Designing a nanobody against a PilZ domain protein

The target, a PilZ domain-containing protein from Nitrospirota: MHSRGRLIPDARLRQRPSEDTTVTEQRQHVRYQVEFPAIFAGAPSGVGIVYNLGMGGCKVVSDLPVKTGIRFTVHLQTPEQPIAITIQAATVQWTLKHEFGVEFHEMLEQERTRLGQFLATQANVVP

The starting nanobody: QVQLQESGGGLVQAGGSLRLSCAASGNISPTELVGWYRQAPGKEREFVAAILWGDDTAYADSVKGRFTISRDNAKNTVYLQMNSLKPEDTAVYYCASRGDQYWGQGTQVTVSS

Structure prediction before any mutation:
């Protein structure tokens, strides 16, 4: 009876996004294996855990009820840095169960530089 | 290994206020996202509010303008100030950190008309 409720789906379902997916993305940037929280500000607003991050987008695990085409501002809370990296505009490209992918469209140059610097410290490229 | 403990719930009349607290023990990183969620009888658990290390916040549309989330890092505690409470805010409120790894036991909030 003890199981504490999980406000985001079971960790085994979200800890490492499945590579066996029917969703196909065309990516123009290298993606790195990451795991950190983010705020998605829009309609609706909510939170999620970011995976597979690159200069052009990321994969997210979240219970946020999104549909393809929904647009938000994204605040990426990367490790070691208290000030989130802000993506001024991002759009949901696909959804599958508790996962969705977003494409980044607008970033201030300062934020683009910060994102690039963060990614340069990452070692684990996602094929 | 990390324990979250909610407090501050109770019975309040519509229009009233409550402040919930979520105290964390254990090794929680300062970069931890902390959020509040709620579940009313017969409904799915829904997002209420969250705060990031740099004090960026997010709110569900249903509570925006009425609820305020804040954090005291020295006390390792996150607060949810709930003002202008409505009967539809009646629910068990849960705090959670870092997505699906840690969450509390919940605290009942009941708003009478």
């Amino acid at each position: 009876m003890h199981s504490r409720g999980r406000l985001i789906p079971d960790a085994r379902l979200r800890q490492r996004p499945s590579e066996d997916t029917t969703v196909t993305e065309q990516r123009q940037h290298v993606r790195y294996q990451v795991e950190f929280p983010a705020i998605f500000a829009g309609a609706p607003s909510g939170v999620g855990i970011v995976y597979n991050l690159g200069m052009g987008g990321c994969k997210v695990v979240s219970d946020l009820p999104v549909k393809t085409g929904i647009r938000f501002t994204v605040h990426l809370q990367t490790p070691e840095q208290p000030i989130a990296i802000t993506i001024q505009a991002a759009t949901v490209q696909w959804t599958l169960k508790h996962e969705f992918g977003v494409e980044f469209h607008e970033m201030l140059e300062q934020e683009r530089t910060r994102l690039g610097q963060f990614l340069a410290t990452q070692a684990n490229v996602v094929p | 290994q990390v324990q979250l403990q909610e407090s501050g719930g109770g019975l309040v009349q519509a229009g009233g206020s409550l402040r919930l607290s979520c105290a964390a023990s254990g090794n929680i990183s300062p970069t931890e996202l902390v959020g509040w969620y709620r579940q009313a009888p017969g409904k799915e658990r829904e997002f209420v509010a969250a705060i990031l290390w740099g004090d960026d916040t997010a709110y569900a549309d249903s509570v925006k303008g009425r609820f305020t989330i804040s954090r005291d890092n020295a006390k390792n505690t996150v607060y949810l100030q709930m003002n202008s409470l409505k009967p539809e805010d009646t629910a068990v409120y849960y705090c959670a950190s870092r997505g699906d790894q840690y969450w509390g036991q919940g605290t009942q909030v009941t708003v009478s008309s």

The site lies on the target's strands at F36 to A41, G46, V47 and H75, and on nearby loops carrying E35, S45, Q77 and E80 to A84. It mixes nonpolar side chains with polar groups. At the start, the binder's CDR1 reaches target P37 and V47, while CDR2 covers I39, H75, Q77, Q81 and P82. Both chains are numbered sequentially, without an antibody scheme.

All structures and outcomes here are computed predictions, and none comes from an assay. Each variant is compared with the template, the best design up to that point.

1. What does L to R at position 33 do, where the CDR1 leucine rests on target P37 and V47? The result is a large predicted loss, and the starting design remains the template. No reliable bound arrangement emerges. A long, charged side chain probably suits this nonpolar patch badly, since burying a charge without a partner is costly.

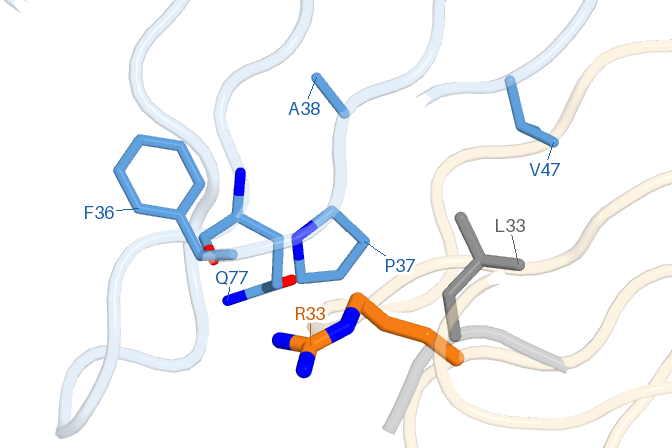
L to R at binder position 33, laid onto the template's pose near target P37 and V47, with the old side chain gray, the new one orange and target residues blue. Here and below, any dashes link polar atoms that lie close in one sampled model; the text goes by what most predictions agree on, which may be fewer bonds.

2. How does a variant fare with A to L at position 50, L to V at position 52 and G to S at position 99? In CDR2, A50 grazes target I39 and V47, and L52 lies against I39, H75 and Q77; in CDR3, G99 brushes R14. Predicted binding is about the same, so the template stays. The binder docks differently, with L50 on P37, V52 just reaching V47 and S99 making no lasting contact. The new packing may offset what is given up.

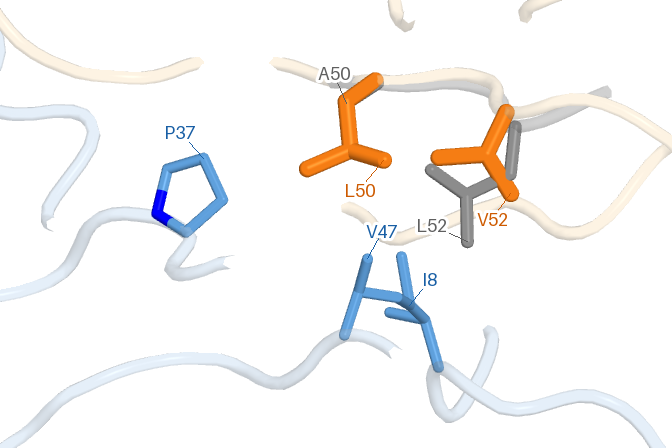
L to V at position 52 and A to L at position 50 near target I8, P37 and V47, with the old binder laid onto the new pose.

3. What follows from L to W at position 52, R to I at position 98 and D to R at position 100? L52 contacts target I39, H75 and Q77, R98 leans on P37, and D100 has no stable partner. The variant is a far poorer predicted binder and is dropped. Its placement on the target is uncertain. Tryptophan may crowd position 52, but the altered CDR3 charges could equally be responsible.

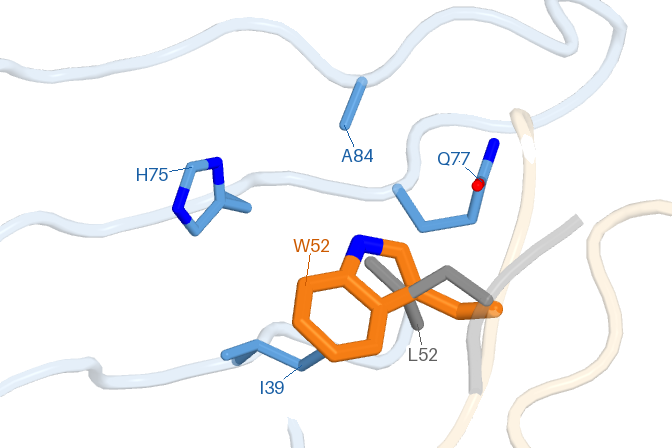
L to W at position 52, laid onto the template's pose beside target I39, H75 and Q77.

4. What about L to Y at position 52, D to E at position 56 and G to V at position 99? Next to L52's contacts, D56 skims target I39, H75 and A84, while G99 skims R14. The predicted effect is strongly negative, leaving the template as it is. The model finds no convincing way to dock this variant. Another aromatic ring at 52 is suggestive, though all three side chains grow and any could be the obstacle.

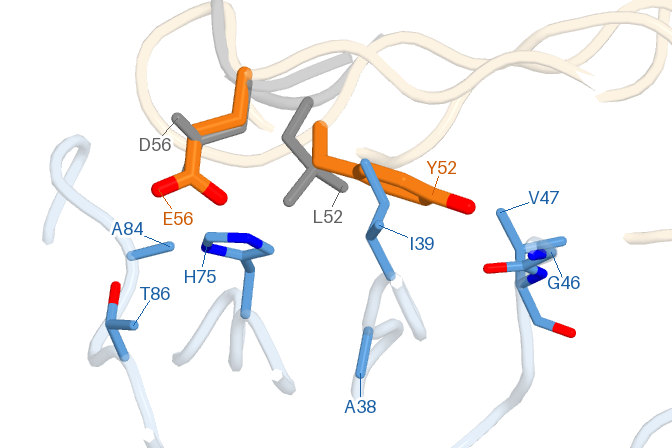
L to Y at position 52 and D to E at position 56, laid onto the template's pose near target I39, H75 and A84.

5. What happens with W to Y at position 53 and Q to K at position 101? W53 in CDR2 packs against target Q77, Q81 and P82, and its backbone hydrogen-bonds to Q77. Q101 in CDR3 only grazes R6. The modelled interaction gets stronger, and this variant becomes the template. Y53 lies on P82 and I83, while K101 has no steady partner. Binder G54 loses its backbone bond to P82, but T31 gains a backbone bond to Q77 and packing on P82, and L33 reaches I39. The smaller ring may let CDR1 settle closer, although the two changes cannot be separated.

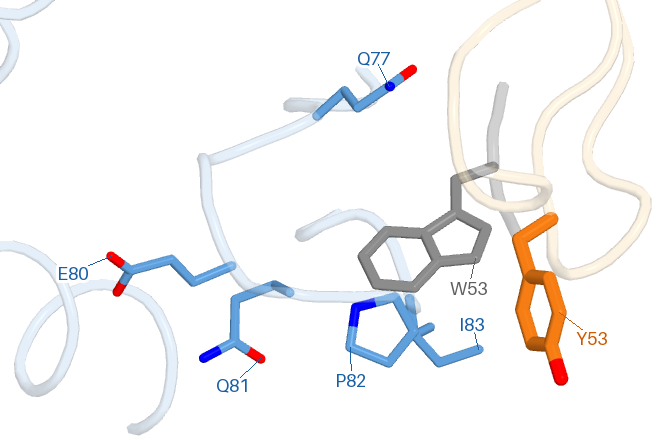
W to Y at position 53, with target Q77, Q81, P82 and I83.

6. Does D to N at position 100 matter? In the current template, this CDR3 aspartate lies against target R6 and forms a salt bridge with it. The variant is expected to be a much weaker binder and is set aside. It has no dependable docked structure. Asparagine keeps the shape but removes the charge, so the ionic pairing probably helps hold this template in place.

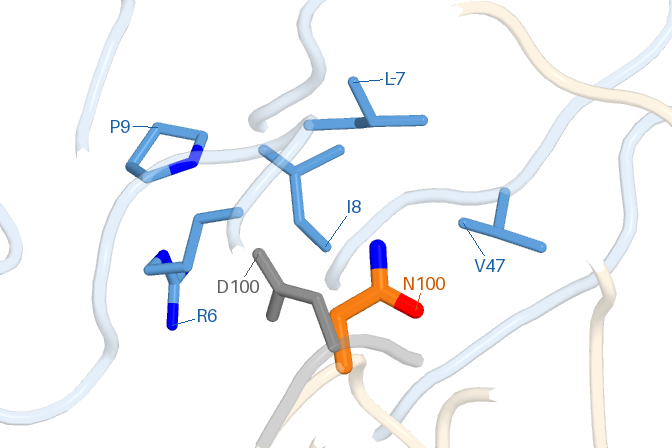
D to N at position 100, laid onto the template's pose near target R6, L7 and I8.

7. What comes of E to Y at position 32, a CDR1 residue with no consistent target contact? The predicted effect is roughly neutral, and the template keeps its glutamate. The tyrosine only brushes target Q77, apparently burying too little surface in this pose to count.

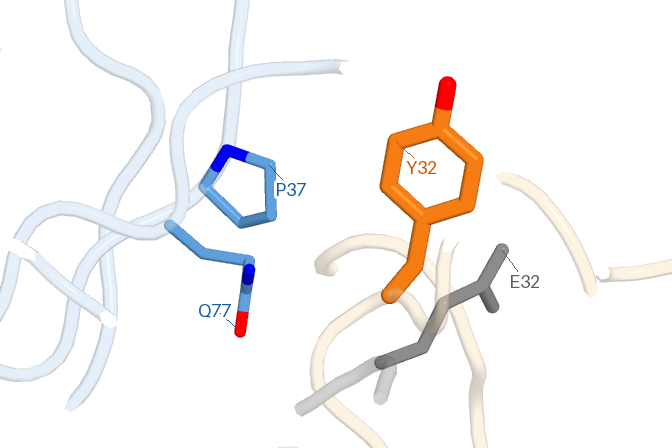
E to Y at position 32, with target P37 and Q77.

8. How does D to N at position 56 play out, where the aspartate now sits against target H75? There is a predicted gain, and the change is carried forward. N56 keeps the packing and adds a hydrogen bond to H75. An amide can donate as well as accept hydrogen bonds and is easier to bury than a carboxylate, which likely makes it the better partner here.

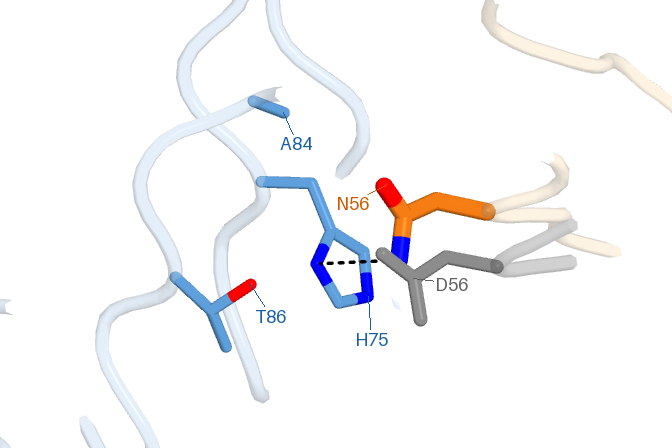
D to N at position 56, with target H75, A84 and T86.

9. What is the effect of T to S at position 31, A to L at position 58 and Y to Q at position 59? T31 contacts target Q77; in CDR2, A58 rests on I39 and Y59 lightly touches S45. The modelled interaction gets much weaker, so none of these is kept. No trustworthy complex is predicted. Leucine may not fit where alanine lies close to the target strand, but the other changes are not ruled out.

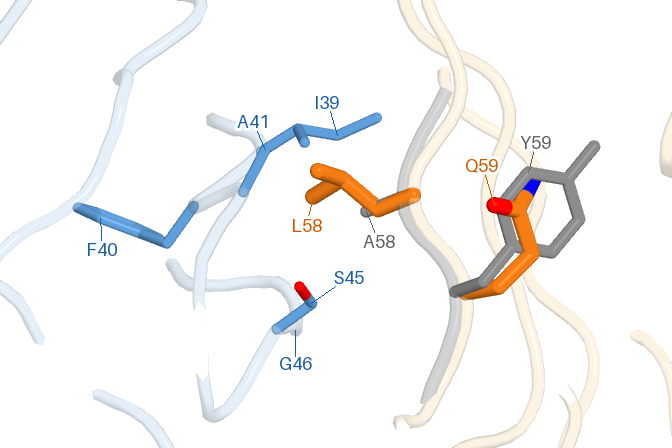
A to L at position 58 and Y to Q at position 59, laid onto the template's pose near target I39, S45 and G46.

10. And S to D at position 29, where the CDR1 serine has no regular contact with the target? Predicted binding hardly moves, and the template stands. The aspartate finds no partner either, so its charge presumably stays in solvent.

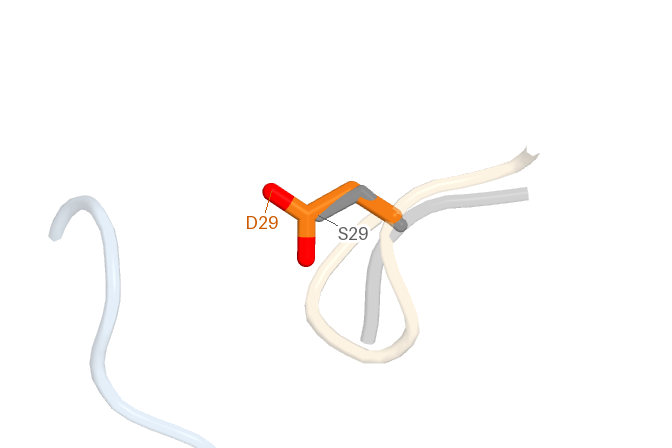
S to D at position 29, with no target residue near enough to be drawn.

11. What do L to Y at position 33, T to K at position 57 and A to F at position 58 do together? L33 covers target P37, I39 and V47, T57 grazes I39 and A41, and A58 sits on I39. They bring a large predicted loss and are discarded. The binder's position cannot be assigned with confidence. Two new rings around I39 could overfill the interface, though the added lysine may also contribute.

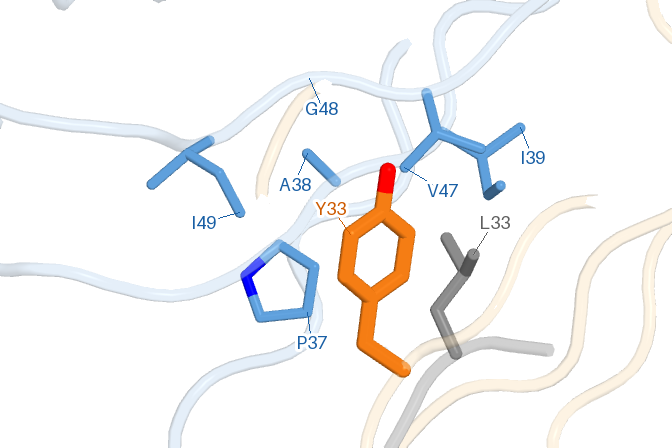
L to Y at position 33, with target P37, A38, I39 and V47.

12. What of L to I at position 33 alone, where leucine spans target P37, I39 and V47? This variant is a poorer predicted binder, so leucine stays. I33 touches P37, A38 and V47 but no longer I39. Binder F47 loses its packing on V47, binder K64 loses a hydrogen bond to the G42 backbone, and binder D100 comes near the like-charged target D63. Isoleucine branches closer to the backbone, so shape probably matters here beyond hydrophobicity.

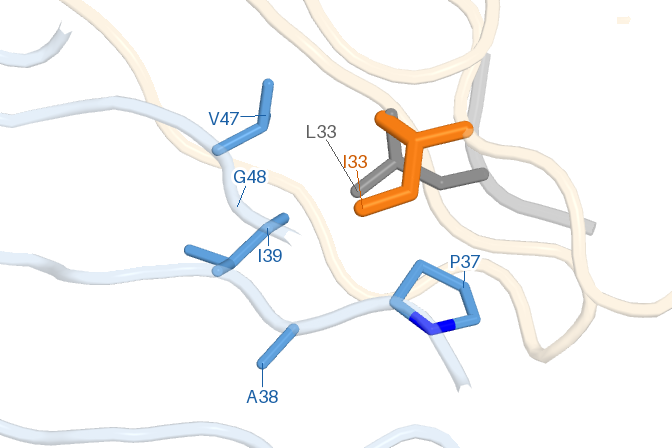
L to I at position 33, with target P37, A38, I39 and V47.

13. How does the design respond to L to N at position 52, where leucine lies against target I39 and Q77? The predicted effect is strongly positive, and the variant becomes the template. N52 still packs on I39 and now hydrogen-bonds to Q77. The pose shifts, bringing binder L33 onto A38 and D100 onto I49, while K64 gives up its bond to G42. A compact amide seems well suited to this boundary between nonpolar and polar surface.

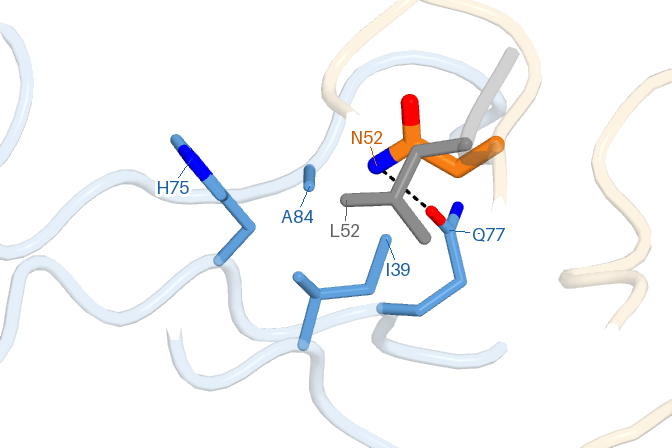
L to N at position 52 near target I39, H75 and Q77, with the old binder laid onto the new pose.

14. What results from E to Y at position 32, V to I at position 34 and Y to W at position 53? Neither E32 nor V34 has a steady target contact, and Y53 lies on P82 and I83. The variant is expected to be a stronger binder, and all three changes enter the template. In a shifted pose, Y32 spreads over Q77, E80, Q81 and P82, W53 rests on P82, and I34 makes no lasting contact. Binder A58 gains packing on G46 and R98 bonds to the E35 backbone, while T31 loses its bond to Q77 and its packing on P82, and D100 leaves I49. Y32 made little difference in variant 7, so any contribution here probably depends on the other changes made since.

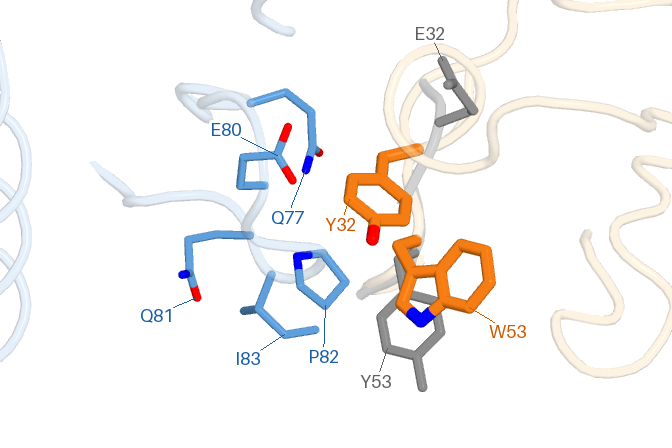
Y to W at position 53 and E to Y at position 32, with target Q77, E80, Q81 and P82.

15. What happens on changing L to F at position 33 and G to Y at position 54? L33 now contacts target P37, A38, I39, V47 and Q77, while G54 in CDR2 skims P82 and I83. The modelled interaction gets weaker, and the template is retained. F33 keeps the same neighbours, Y54 packs on P82 and I83, and binder S29 bonds to E80. However, the pose moves, and binder Y32, F47 and A58 lose their packing on Q77, G46 and S45, respectively. Either ring may be nudging the binder out of place.

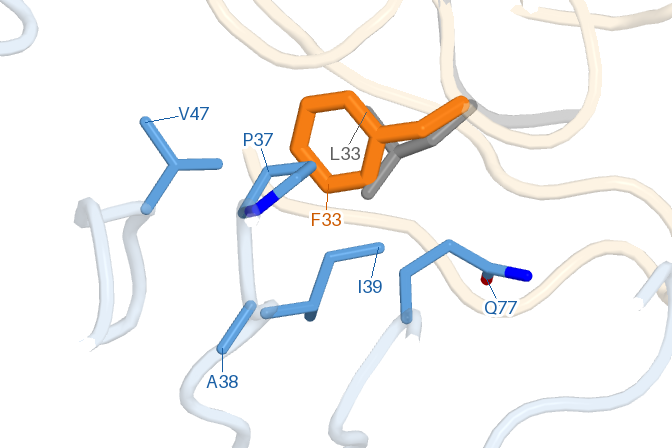
L to F at position 33 near target P37, I39 and V47, with the old binder laid onto the new pose.

16. How does L to Q at position 33 compare, starting from the same leucine contacts? There is no clear predicted gain or loss, so the template holds. Q33 keeps target P37, A38, I39 and Q77, lets go of V47, and hydrogen-bonds to the A38 backbone. Binder A50 gains packing on I39 and the Y59 backbone bonds to S45, but N52 loses its bond to Q77. These exchanges appear to cancel.

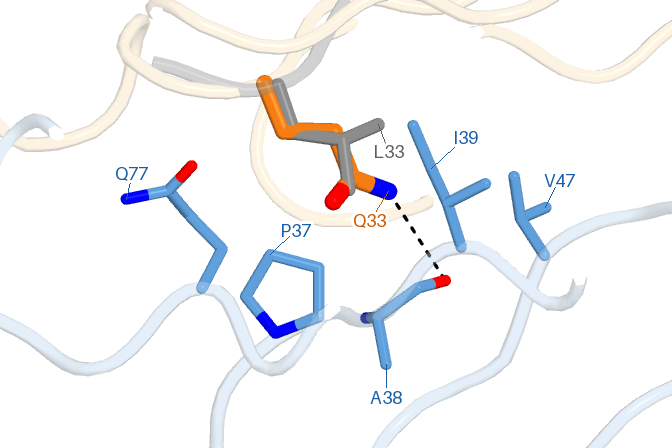
L to Q at position 33, with target P37, A38, I39 and Q77.

17. What follows from Y to I at position 32, W to T at position 53 and N to L at position 56? Y32 covers target Q77 and E80 to P82, W53 lies on P82, and N56 hydrogen-bonds to H75. The predicted loss is large, and the changes are not kept. I32 reaches only Q77, T53 just grazes P82, and L56 touches H75 without a hydrogen bond. Binder L33 also loses A38 and Q77, and N52 loses I39. Reduced loop coverage and the missing bond are plausible causes, in unknown shares.

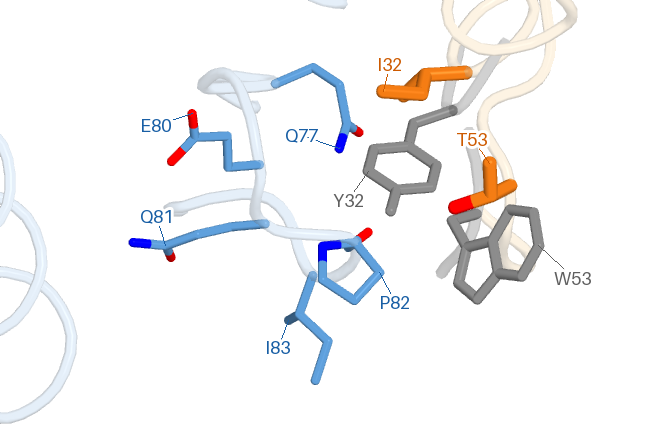
Y to I at position 32 and W to T at position 53, with target Q77, E80, Q81 and P82.

The best design overall is variant 14: QVQLQESGGGLVQAGGSLRLSCAASGNISPTYLIGWYRQAPGKEREFVAAINWGDNTAYADSVKGRFTISRDNAKNTVYLQMNSLKPEDTAVYYCASRGDKYWGQGTQVTVSS

It differs from the start by Y32, I34, N52, N56 and K101, with W53 restored. It is a far better predicted binder than the starting design, and its interface is modelled with confidence.

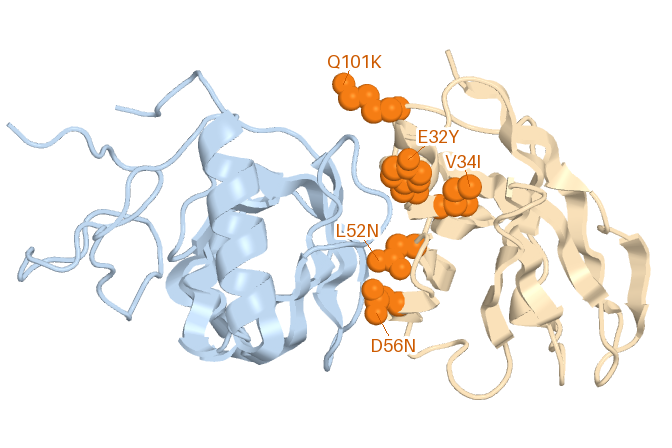
The whole final complex, with the target pale blue, the binder pale orange and side chains that differ from the start as orange spheres.

For this target, the predictions favor a medium-sized, uncharged side chain at binder position 33, over target P37, A38, I39 and V47. Leucine serves, and glutamine does about as well. They favor asparagine at 52 and 56, hydrogen-bonding to target Q77 and H75, and each of these is supported by a single change. Aromatic rings at 32 and 53 cover the target loop around P82, though their support comes from combined changes. Binder F47 and a small A58 lie along target S45 to V47, and R98 bonds to the E35 backbone.

The predictions argue against arginine or isoleucine at 33. Less certainly, because other changes came along, they disfavor rings at 33 or 52 and bulk at 58. Removing the charge at binder D100 also calls for caution: it brings a large predicted loss in a template where D100 pairs with target R6, although that pair is not among the final design's main contacts.